The target is the ubiquitin-like domain of Ubiquitin-like protein 4A-B from Oncorhynchus mykiss.

Target sequence: MILTIKPLKGKECNVQVTEDEKVSMVKELVSERLNIPANQQRLLYKGKALADEYRLSDYSIGPEAKLNLVVRPAGE

Starting nanobody, numbered sequentially along the chain: QVQLQESGGGLVQAGGSLRLSCAASGNISSLELIGWYRQAPGKEREFVAGIVYGEPSYADSVKGRFTISRDNAKNTVYLQMNSLKPEDTAVYYCAALRRYSNDVYWGQGTQVTVSS

Backbone model:
């Protein structure tokens, strides 16, 4: 499935994943696409902050979902 | 541990303006984000505007029309909504995210209705 990742500032990107993929892997894919270190990423879906160890299916994230990305400054 | 209370919603004609307020209380010294989401009927809740690490950020659909501001003395965030369109009709929620937490704090929402 394709997810749209929408930073609150800057360009969005798409990532291709399966529903059983971990949030941590999504952050790695976003890191490759947007050059943002995974440890500075906060992914939000329907107002929930996503925890790295959980899977997309744990949050009911399905095809064409749009996730917001909050980027934490370095050293935060 | 964060309480959020919205006010300022209502009915307005297209082209009009409204100002939303969100009063924050509780453990608010470490907020990573405080701002606004909205949910229109039959749609997903979407980001509108927020102050993220002290800097304003806007969804593309509202950029240039909406302005977010913060009064630190009152712990209040304002959303000035100008040039309102019928597609801005939604329940507007104040939201806050604390650093080092996956908990998102929400207000109860305030209805904004823009008639054509």
């Amino acid at each position: 499935m394709i997810l749209t990742i929408k930073p609150l500032k800057g360009k969005e990107c798409n990532v291709q994943v399966t529903e059983d993929e971990k949030v941590s892997m999504v952050k790695e894919l976003v890191s490759e696409r947007l050059n943002i270190p995974a440890n500075q990423q906060r992914l939000l879906y329907k107002g929930k902050a996503l925890a790295d160890e959980y899977r997309l299916s744990d949050y009911s994230i399905g095809p064409e979902a749009k996730l917001n990305l909050v980027v934490r400054p370095a050293g935060e | 541990q964060v309480q959020l209370q919205e006010s300022g919603g209502g009915l307005v004609q297209a082209g009009g303006s409204l100002r939303l307020s969100c009063a924050a209380s509780g453990n608010i010294s470490s907020l990573e984000l405080i701002g606004w989401y909205r949910q229109a009927p039959g749609k997903e809740r979407e980001f509108v505007a927020g102050i993220v690490y002290g800097e304003p950020s806007y969804a593309d659909s509202v950029k240039g029309r909406f302005t977010i501001s913060r009064d630190n003395a009152k712990n209040t965030v304002y959303l000035q909504m100008n040039s309102l369109k019928p597609e801005d009709t939604a329940v507007y929620y104040c939201a806050a995210l604390r650093r080092y937490s996956n908990d998102v704090y929400w207000g109860q929402g305030t209805q904004v209705t823009v008639s054509s």

All structures and binding effects here are computed, and none has been measured.

Q: With the starting nanobody as the parent sequence, what are E32→N and Y53→F together likely to do to binding?

A: Likely diminish it sharply. The binder's E32, in CDR1, lies against the target's R42 and V70 and forms salt bridges with R42 and R72. Its Y53, in CDR2, hydrogen-bonds to the target's R72 and packs against R72, P73 and E76. The mutant loses both a charge and a hydroxyl and has no reliable pose, so neither mutation can be singled out.

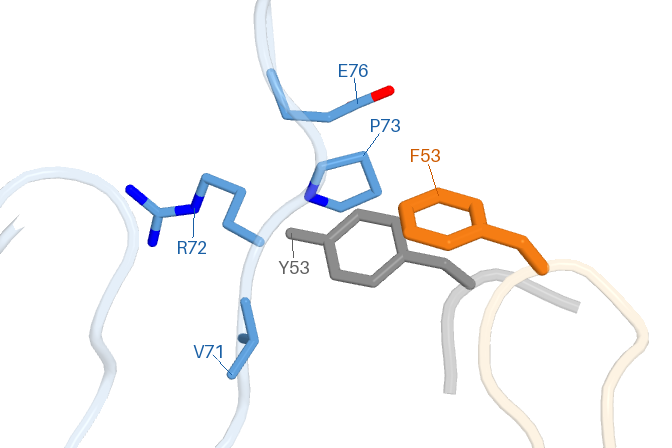
Y53→F laid onto the parent's pose, with the old side chain gray, the new one orange and the target's V71, R72, P73 and E76 blue. In every panel, a dashed line is a polar contact in that particular model; the discussion ignores those that don't recur across predictions.

Q: Is it correct to say that the L97→T, R99→Y mutant outperforms the parent sequence in predicted binding?

A: Incorrect; it is predicted to underperform. In CDR3, L97 rests against the target's R42, and R99 pairs with the target's E76. Threonine offers less nonpolar surface and tyrosine cannot form a salt bridge. Either could matter, but the mutant's placement is too uncertain to tell.

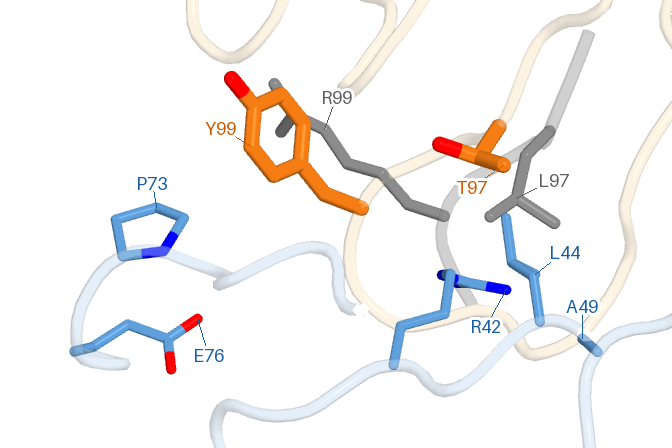
L97→T and R99→Y with the target's R42, L44, A49, P73 and E76.

Q: What is your verdict on P56→I: a help, a hindrance, or neither for predicted binding?

A: A hindrance, in the model. The binder's P56, in CDR2, has no lasting contact with the target and the mutant's pose is uncertain, so contacts do not explain this. Proline's rigidity may help hold the loop in shape.

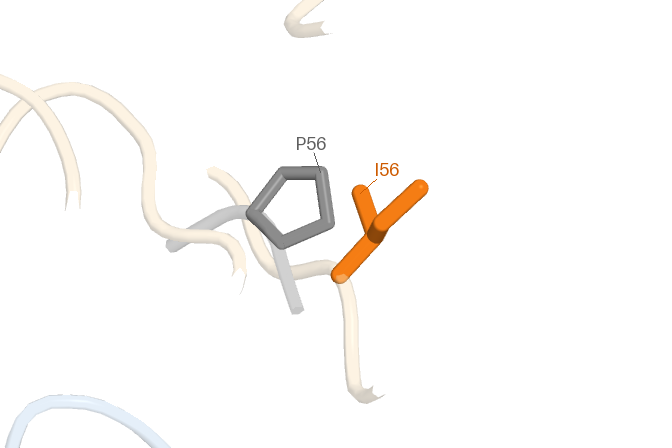
P56→I, with no target residue near enough to be drawn.

Q: If N102→R were the only difference from the parent sequence, would predicted binding remain the same?

A: No, it is expected to increase. N102, in CDR3, only grazes the target's R42, A49, L50 and A51. Arginine packs against the target's A51 and forms a salt bridge with its E53, so greater reach and a positive charge plausibly help. The binder's V52 also comes to touch the target's L8. This mutant becomes the parent sequence.

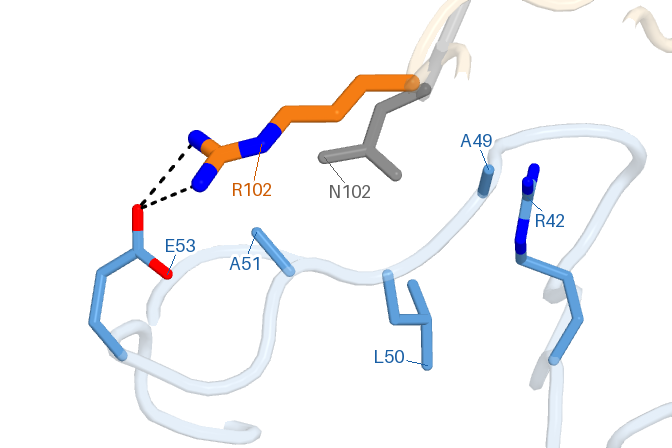
N102→R with the target's R42, A49, L50, A51 and E53.

Q: What are L97→P and S101→W likely to do to binding?

A: Likely diminish it greatly. The binder's L97 side chain and S101 backbone both engage the target's R42, by packing and by a hydrogen bond respectively. Proline could distort CDR3 and tryptophan could crowd it, but the mutant finds no dependable pose and the two effects cannot be separated.

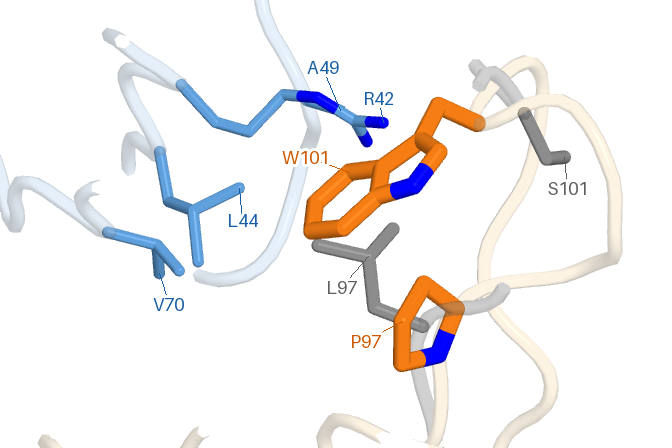
L97→P and S101→W laid onto the parent's pose, with the target's R42, L44, A49 and V70.

Q: Does the S101→Y mutant outperform the parent sequence in predicted binding?

A: No; it is predicted to fall far short, and its pose is uncertain. The binder's S101 bonds to the target's R42 through its backbone, which tyrosine could do in principle. The likelier trouble is that a large ring hinders the loop's close approach.

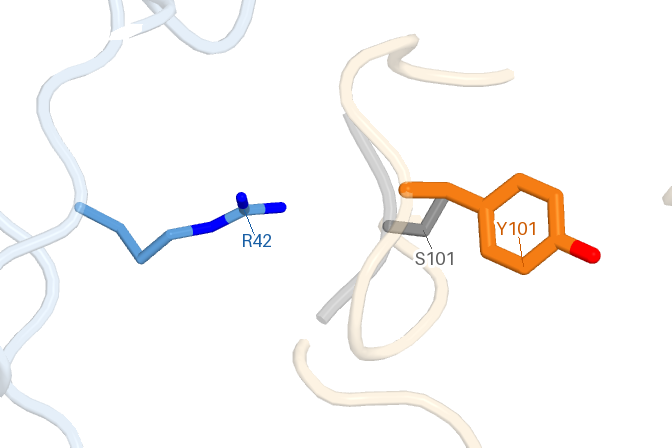
S101→Y beside the target's R42.

Q: Would you call R99→I a help, a hindrance, or neither for predicted binding?

A: A major hindrance, as computed. The binder's R99 forms a salt bridge with the target's E76, and isoleucine has neither the charge nor the reach to do so. Losing that pairing may be why the model cannot place the mutant reliably.

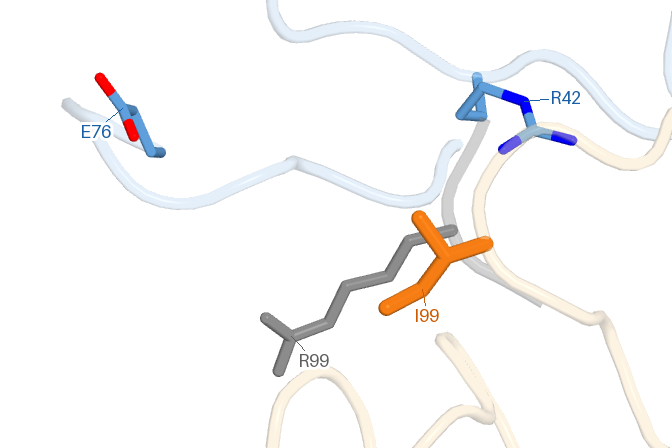
R99→I with the target's R42 and E76.

Q: If V52→I were the only change to the parent sequence, would predicted binding stay the same?

A: No, it is expected to drop steeply. V52, in CDR2, nestles against the target's L8. Isoleucine is similarly nonpolar and only one carbon larger, yet no trustworthy pose emerges. The position may have little spare room, though the contacts do not establish that.

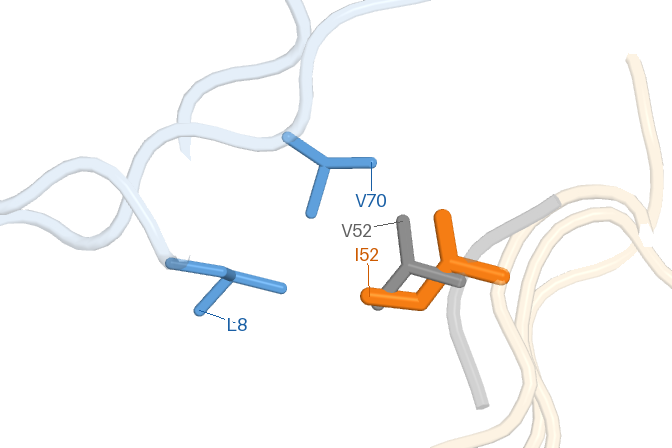
V52→I with the target's L8 and V70.

Q: What is R99→S likely to do to binding?

A: Likely diminish it severely, with the pose again in doubt. Serine is polar, but short and uncharged, so it cannot replace the salt bridge to the target's E76. With isoleucine faring similarly, the binder seems to need arginine's length, its charge or both here.

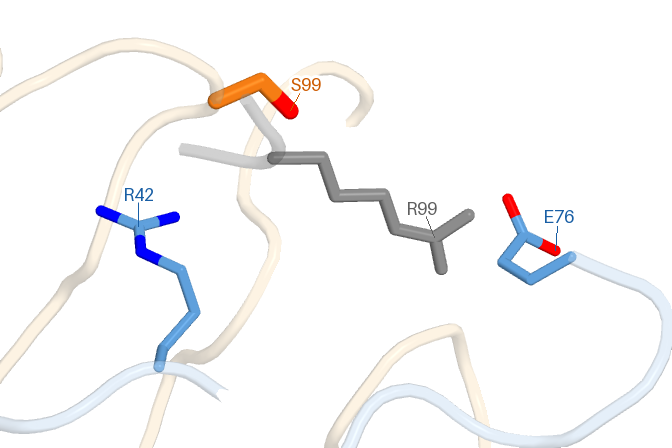
R99→S with the target's R42 and E76.

Q: Is it correct that the L97→D mutant beats the parent sequence in predicted binding?

A: Incorrect; it is predicted to do much worse. The binder's L97 packs against the target's R42, so an acid might seem a natural substitute, but the mutant has no settled pose. The target's nonpolar L44 and V70 are also nearby, and burying a charge there probably costs more than it returns.

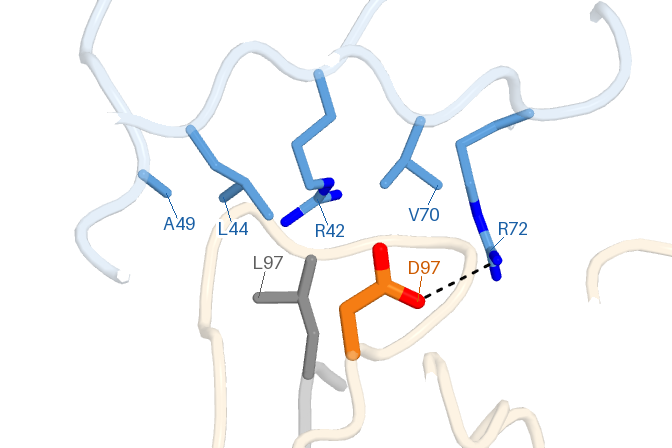
L97→D with the target's R42, L44, A49, V70 and R72.

Q: What is the verdict on S101→G for predicted binding: help, hindrance, or neither?

A: A help, according to the model. Glycine keeps the backbone hydrogen bond to the target's R42, and the binder's D103 gains a salt bridge with the target's K48. Meanwhile CDR2 gives up V52's packing on the target's L8, S57's hydrogen bond to the L8 backbone and E55's salt bridge with the target's K9. Dropping the side chain may let CDR3 settle more comfortably, consistent with the poor showing of tyrosine. This mutant is the new parent sequence.

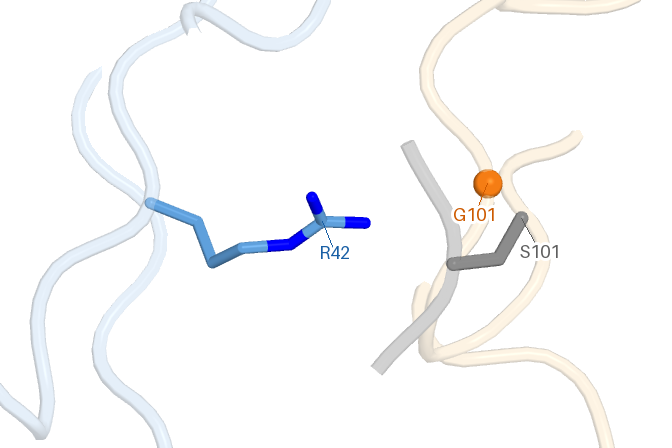
S101→G beside the target's R42.

Q: If V104→L were the only difference from the parent sequence, would predicted binding be unchanged?

A: No, it is expected to increase greatly. At this CDR3 position both residues pack against the target's G47 and share a backbone-to-backbone hydrogen bond with it. The one new contact is elsewhere, between the binder's L33 and the target's L8. Leucine's longer side chain may fit better over the glycine, but the contacts hardly explain so large a gain. The mutation is carried forward.

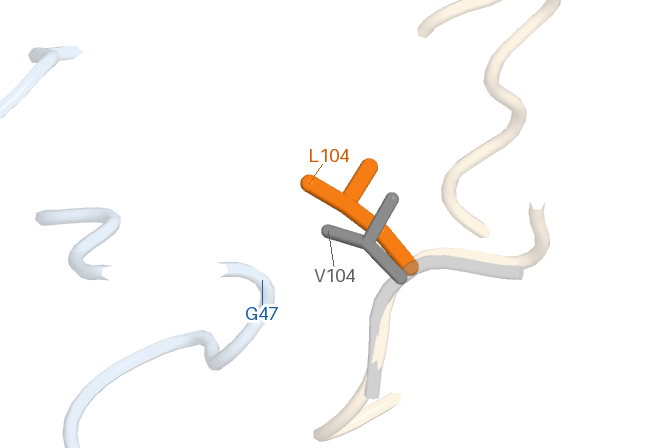
V104→L beside the target's G47.

Q: What are L33→Y and L97→Q likely to do to binding?

A: Likely diminish it sharply. In the parent sequence, L33 in CDR1 packs on the target's L8, and L97 now lies against the target's L44. In the mutant the pose shifts: Y33 hydrogen-bonds to the target's G47 backbone, while Q97 touches the target's A49 and bonds to its backbone.

The binder's F47 moves from the target's L8 to K46 and G47, and its Y53 meets the target's R42. The binder's E32 leaves the target's V70, and its Y37 loses a hydrogen bond to the target's N68. The new polar contacts apparently fail to repay the lost ones, though neither mutation is tested alone.

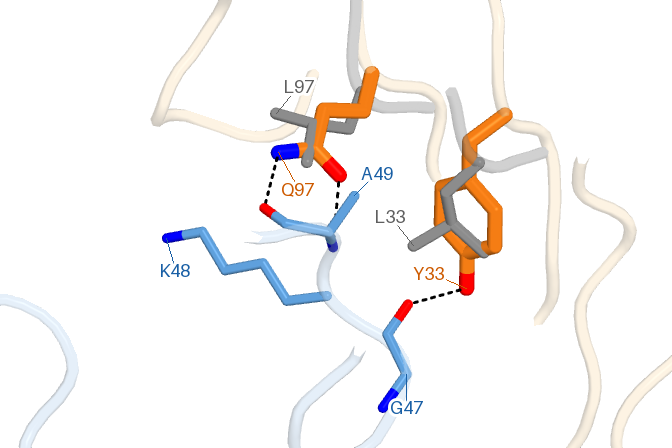
L33→Y and L97→Q, with the old binder laid onto the new pose beside the target's G47, K48 and A49.

Q: Does the S57→L mutant outperform the parent sequence in predicted binding?

A: No; it is predicted to underperform. S57, in CDR2, sits against the target's L8, whereas leucine contacts the target's K9 instead. The binder's L33 also loses touch with L8. The bulkier residue seems to disturb the packing around that target leucine.

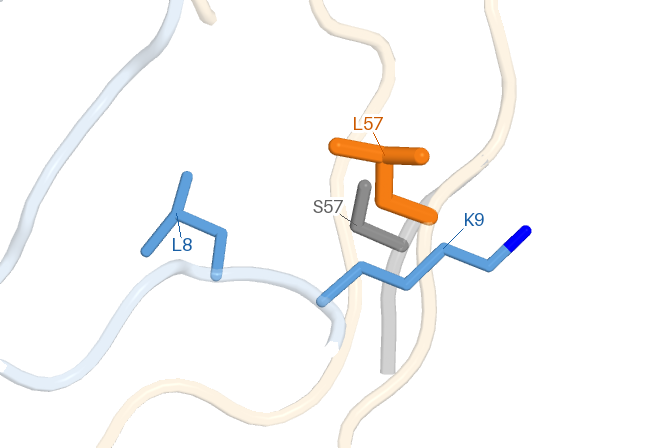
S57→L with the target's L8 and K9.

Q: Are S29→G and E32→I together a help, a hindrance, or neither for predicted binding?

A: A help, as modelled. In CDR1, position 29 has no persistent target contact before or after. E32 packs against the target's R42 and V70 and forms salt bridges with R42 and R72, while isoleucine merely brushes V70. The binder's Y53 gains contact with the target's V71, but its L33 leaves the target's L8 and its R98 loses a backbone hydrogen bond to the target's R42.

These contacts do not readily explain the gain, and neither mutation can take the credit alone. They do show that E32's salt bridges are dispensable in this setting. Both mutations enter the parent sequence.

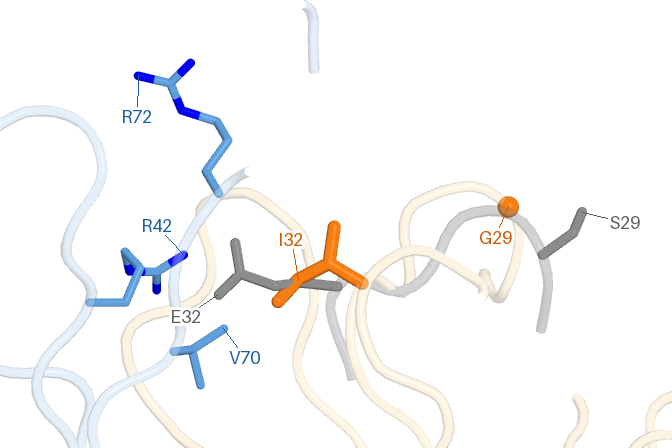
S29→G and E32→I with the target's R42, V70 and R72.

Q: If Y53→M were the only change to the parent sequence, would predicted binding hold steady?

A: No, it is expected to fall a long way. The binder's Y53 now lies along the target's V71, R72, P73 and E76. Flexible methionine probably cannot replace the ring's broad, flat surface, and the mutant's placement is unreliable.

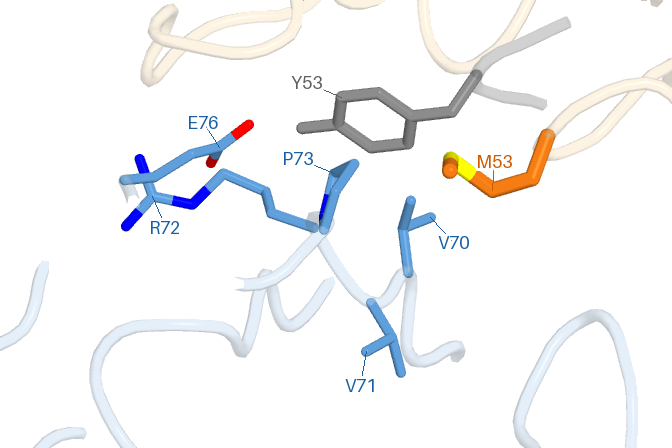
Y53→M with the target's V70, V71, R72, P73 and E76.

Q: What is Y53→I likely to do to binding?

A: Likely diminish it greatly, and no firm pose emerges. Short, branched isoleucine presumably cannot span the target's stretch from V71 to E76 as tyrosine does. Taken with methionine, this suggests that nonpolar character alone is not enough.

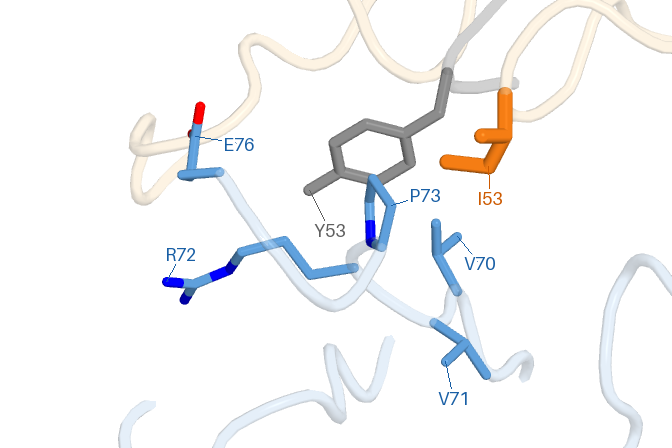
Y53→I with the target's V70, V71, R72, P73 and E76.

Q: Is it correct to say that the Y53→G, P56→S mutant outperforms the parent sequence in predicted binding?

A: Incorrect; it is predicted to lag far behind, with an uncertain pose. Glycine removes the whole side chain that covers the target's V71, R72, P73 and E76. The binder's P56 has no regular target contact, but serine may loosen CDR2. Single mutations at each position have lowered predicted binding, so both could contribute.

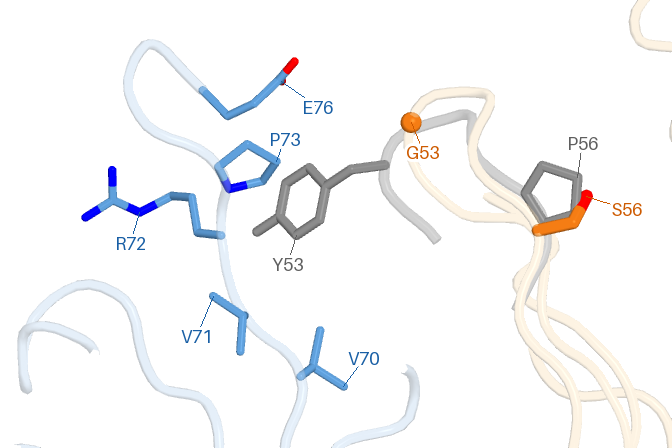
Y53→G and P56→S laid onto the parent's pose, with the target's V70 to P73 and E76.

Q: What is your verdict on R102→N with L104→V: a help, a hindrance, or neither for predicted binding?

A: A large hindrance, in the prediction. Both mutations restore starting residues. The binder's R102 now makes a backbone-to-backbone hydrogen bond with the target's A49, and its L104 makes another with the target's G47. Both bonds vanish, leaving N102 against the target's A51 and V104 against its G47 and K48.

The binder's Y37 and D103 also lose their links to the target's N68 and K48. Starting contacts return, from the binder's E44, S57 and L97 to the target's K46, L8 and R42 respectively, but do not compensate. The two side chains may jointly help align the CDR3 backbone with the target. The parent sequence stands.

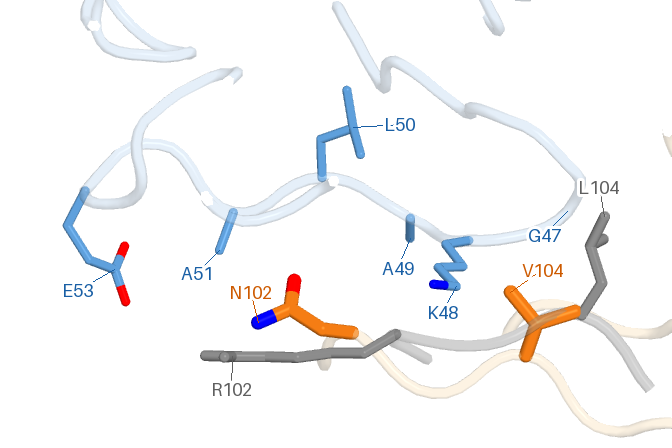
R102→N and L104→V with the target's G47 to A51 and E53.

The best design carries S29→G, E32→I, S101→G, N102→R and V104→L. It has a confidently modelled interface and is predicted to bind far better than the starting nanobody.

Final sequence: QVQLQESGGGLVQAGGSLRLSCAASGNIGSLILIGWYRQAPGKEREFVAGIVYGEPSYADSVKGRFTISRDNAKNTVYLQMNSLKPEDTAVYYCAALRRYGRDLYWGQGTQVTVSS

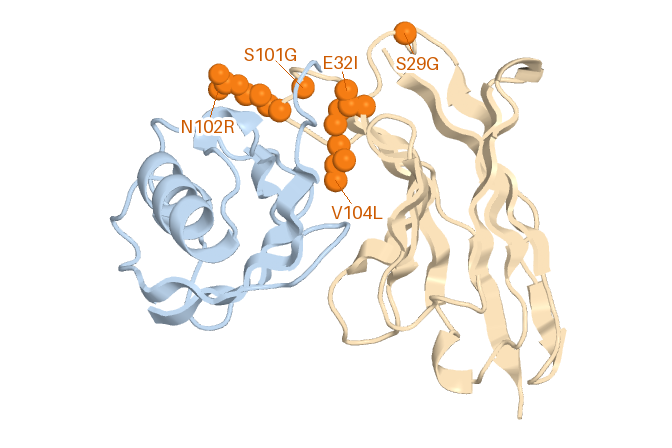
The whole final complex, with the target pale blue, the binder pale orange and the side chains that differ from the start as orange spheres.

For this target, the predictions favor a CDR3 that hydrogen-bonds through its backbone to the target's R42, A49 and G47. That arrangement goes with glycine at binder position 101, arginine at 102 and leucine at 104. They also favor two charge pairs, the binder's R99 with the target's E76 and the binder's D103 with the target's K48, although D103 itself is never varied.

In CDR2, the predictions favor tyrosine at 53 to cover the target's V71, R72, P73 and E76, and a small residue at 57 beside the target's L8. The framework completes the modelled interface, with the binder's Y37 bonding to the target's N68, its F47 on L8 and its W106 on G47, all untested by mutation. An acid at binder position 32 appears unnecessary.

The predictions argue against a bulky ring at binder position 101, an uncharged residue at 99, an acid in place of L97, larger side chains at 52 and 57, and replacing Y53 or P56.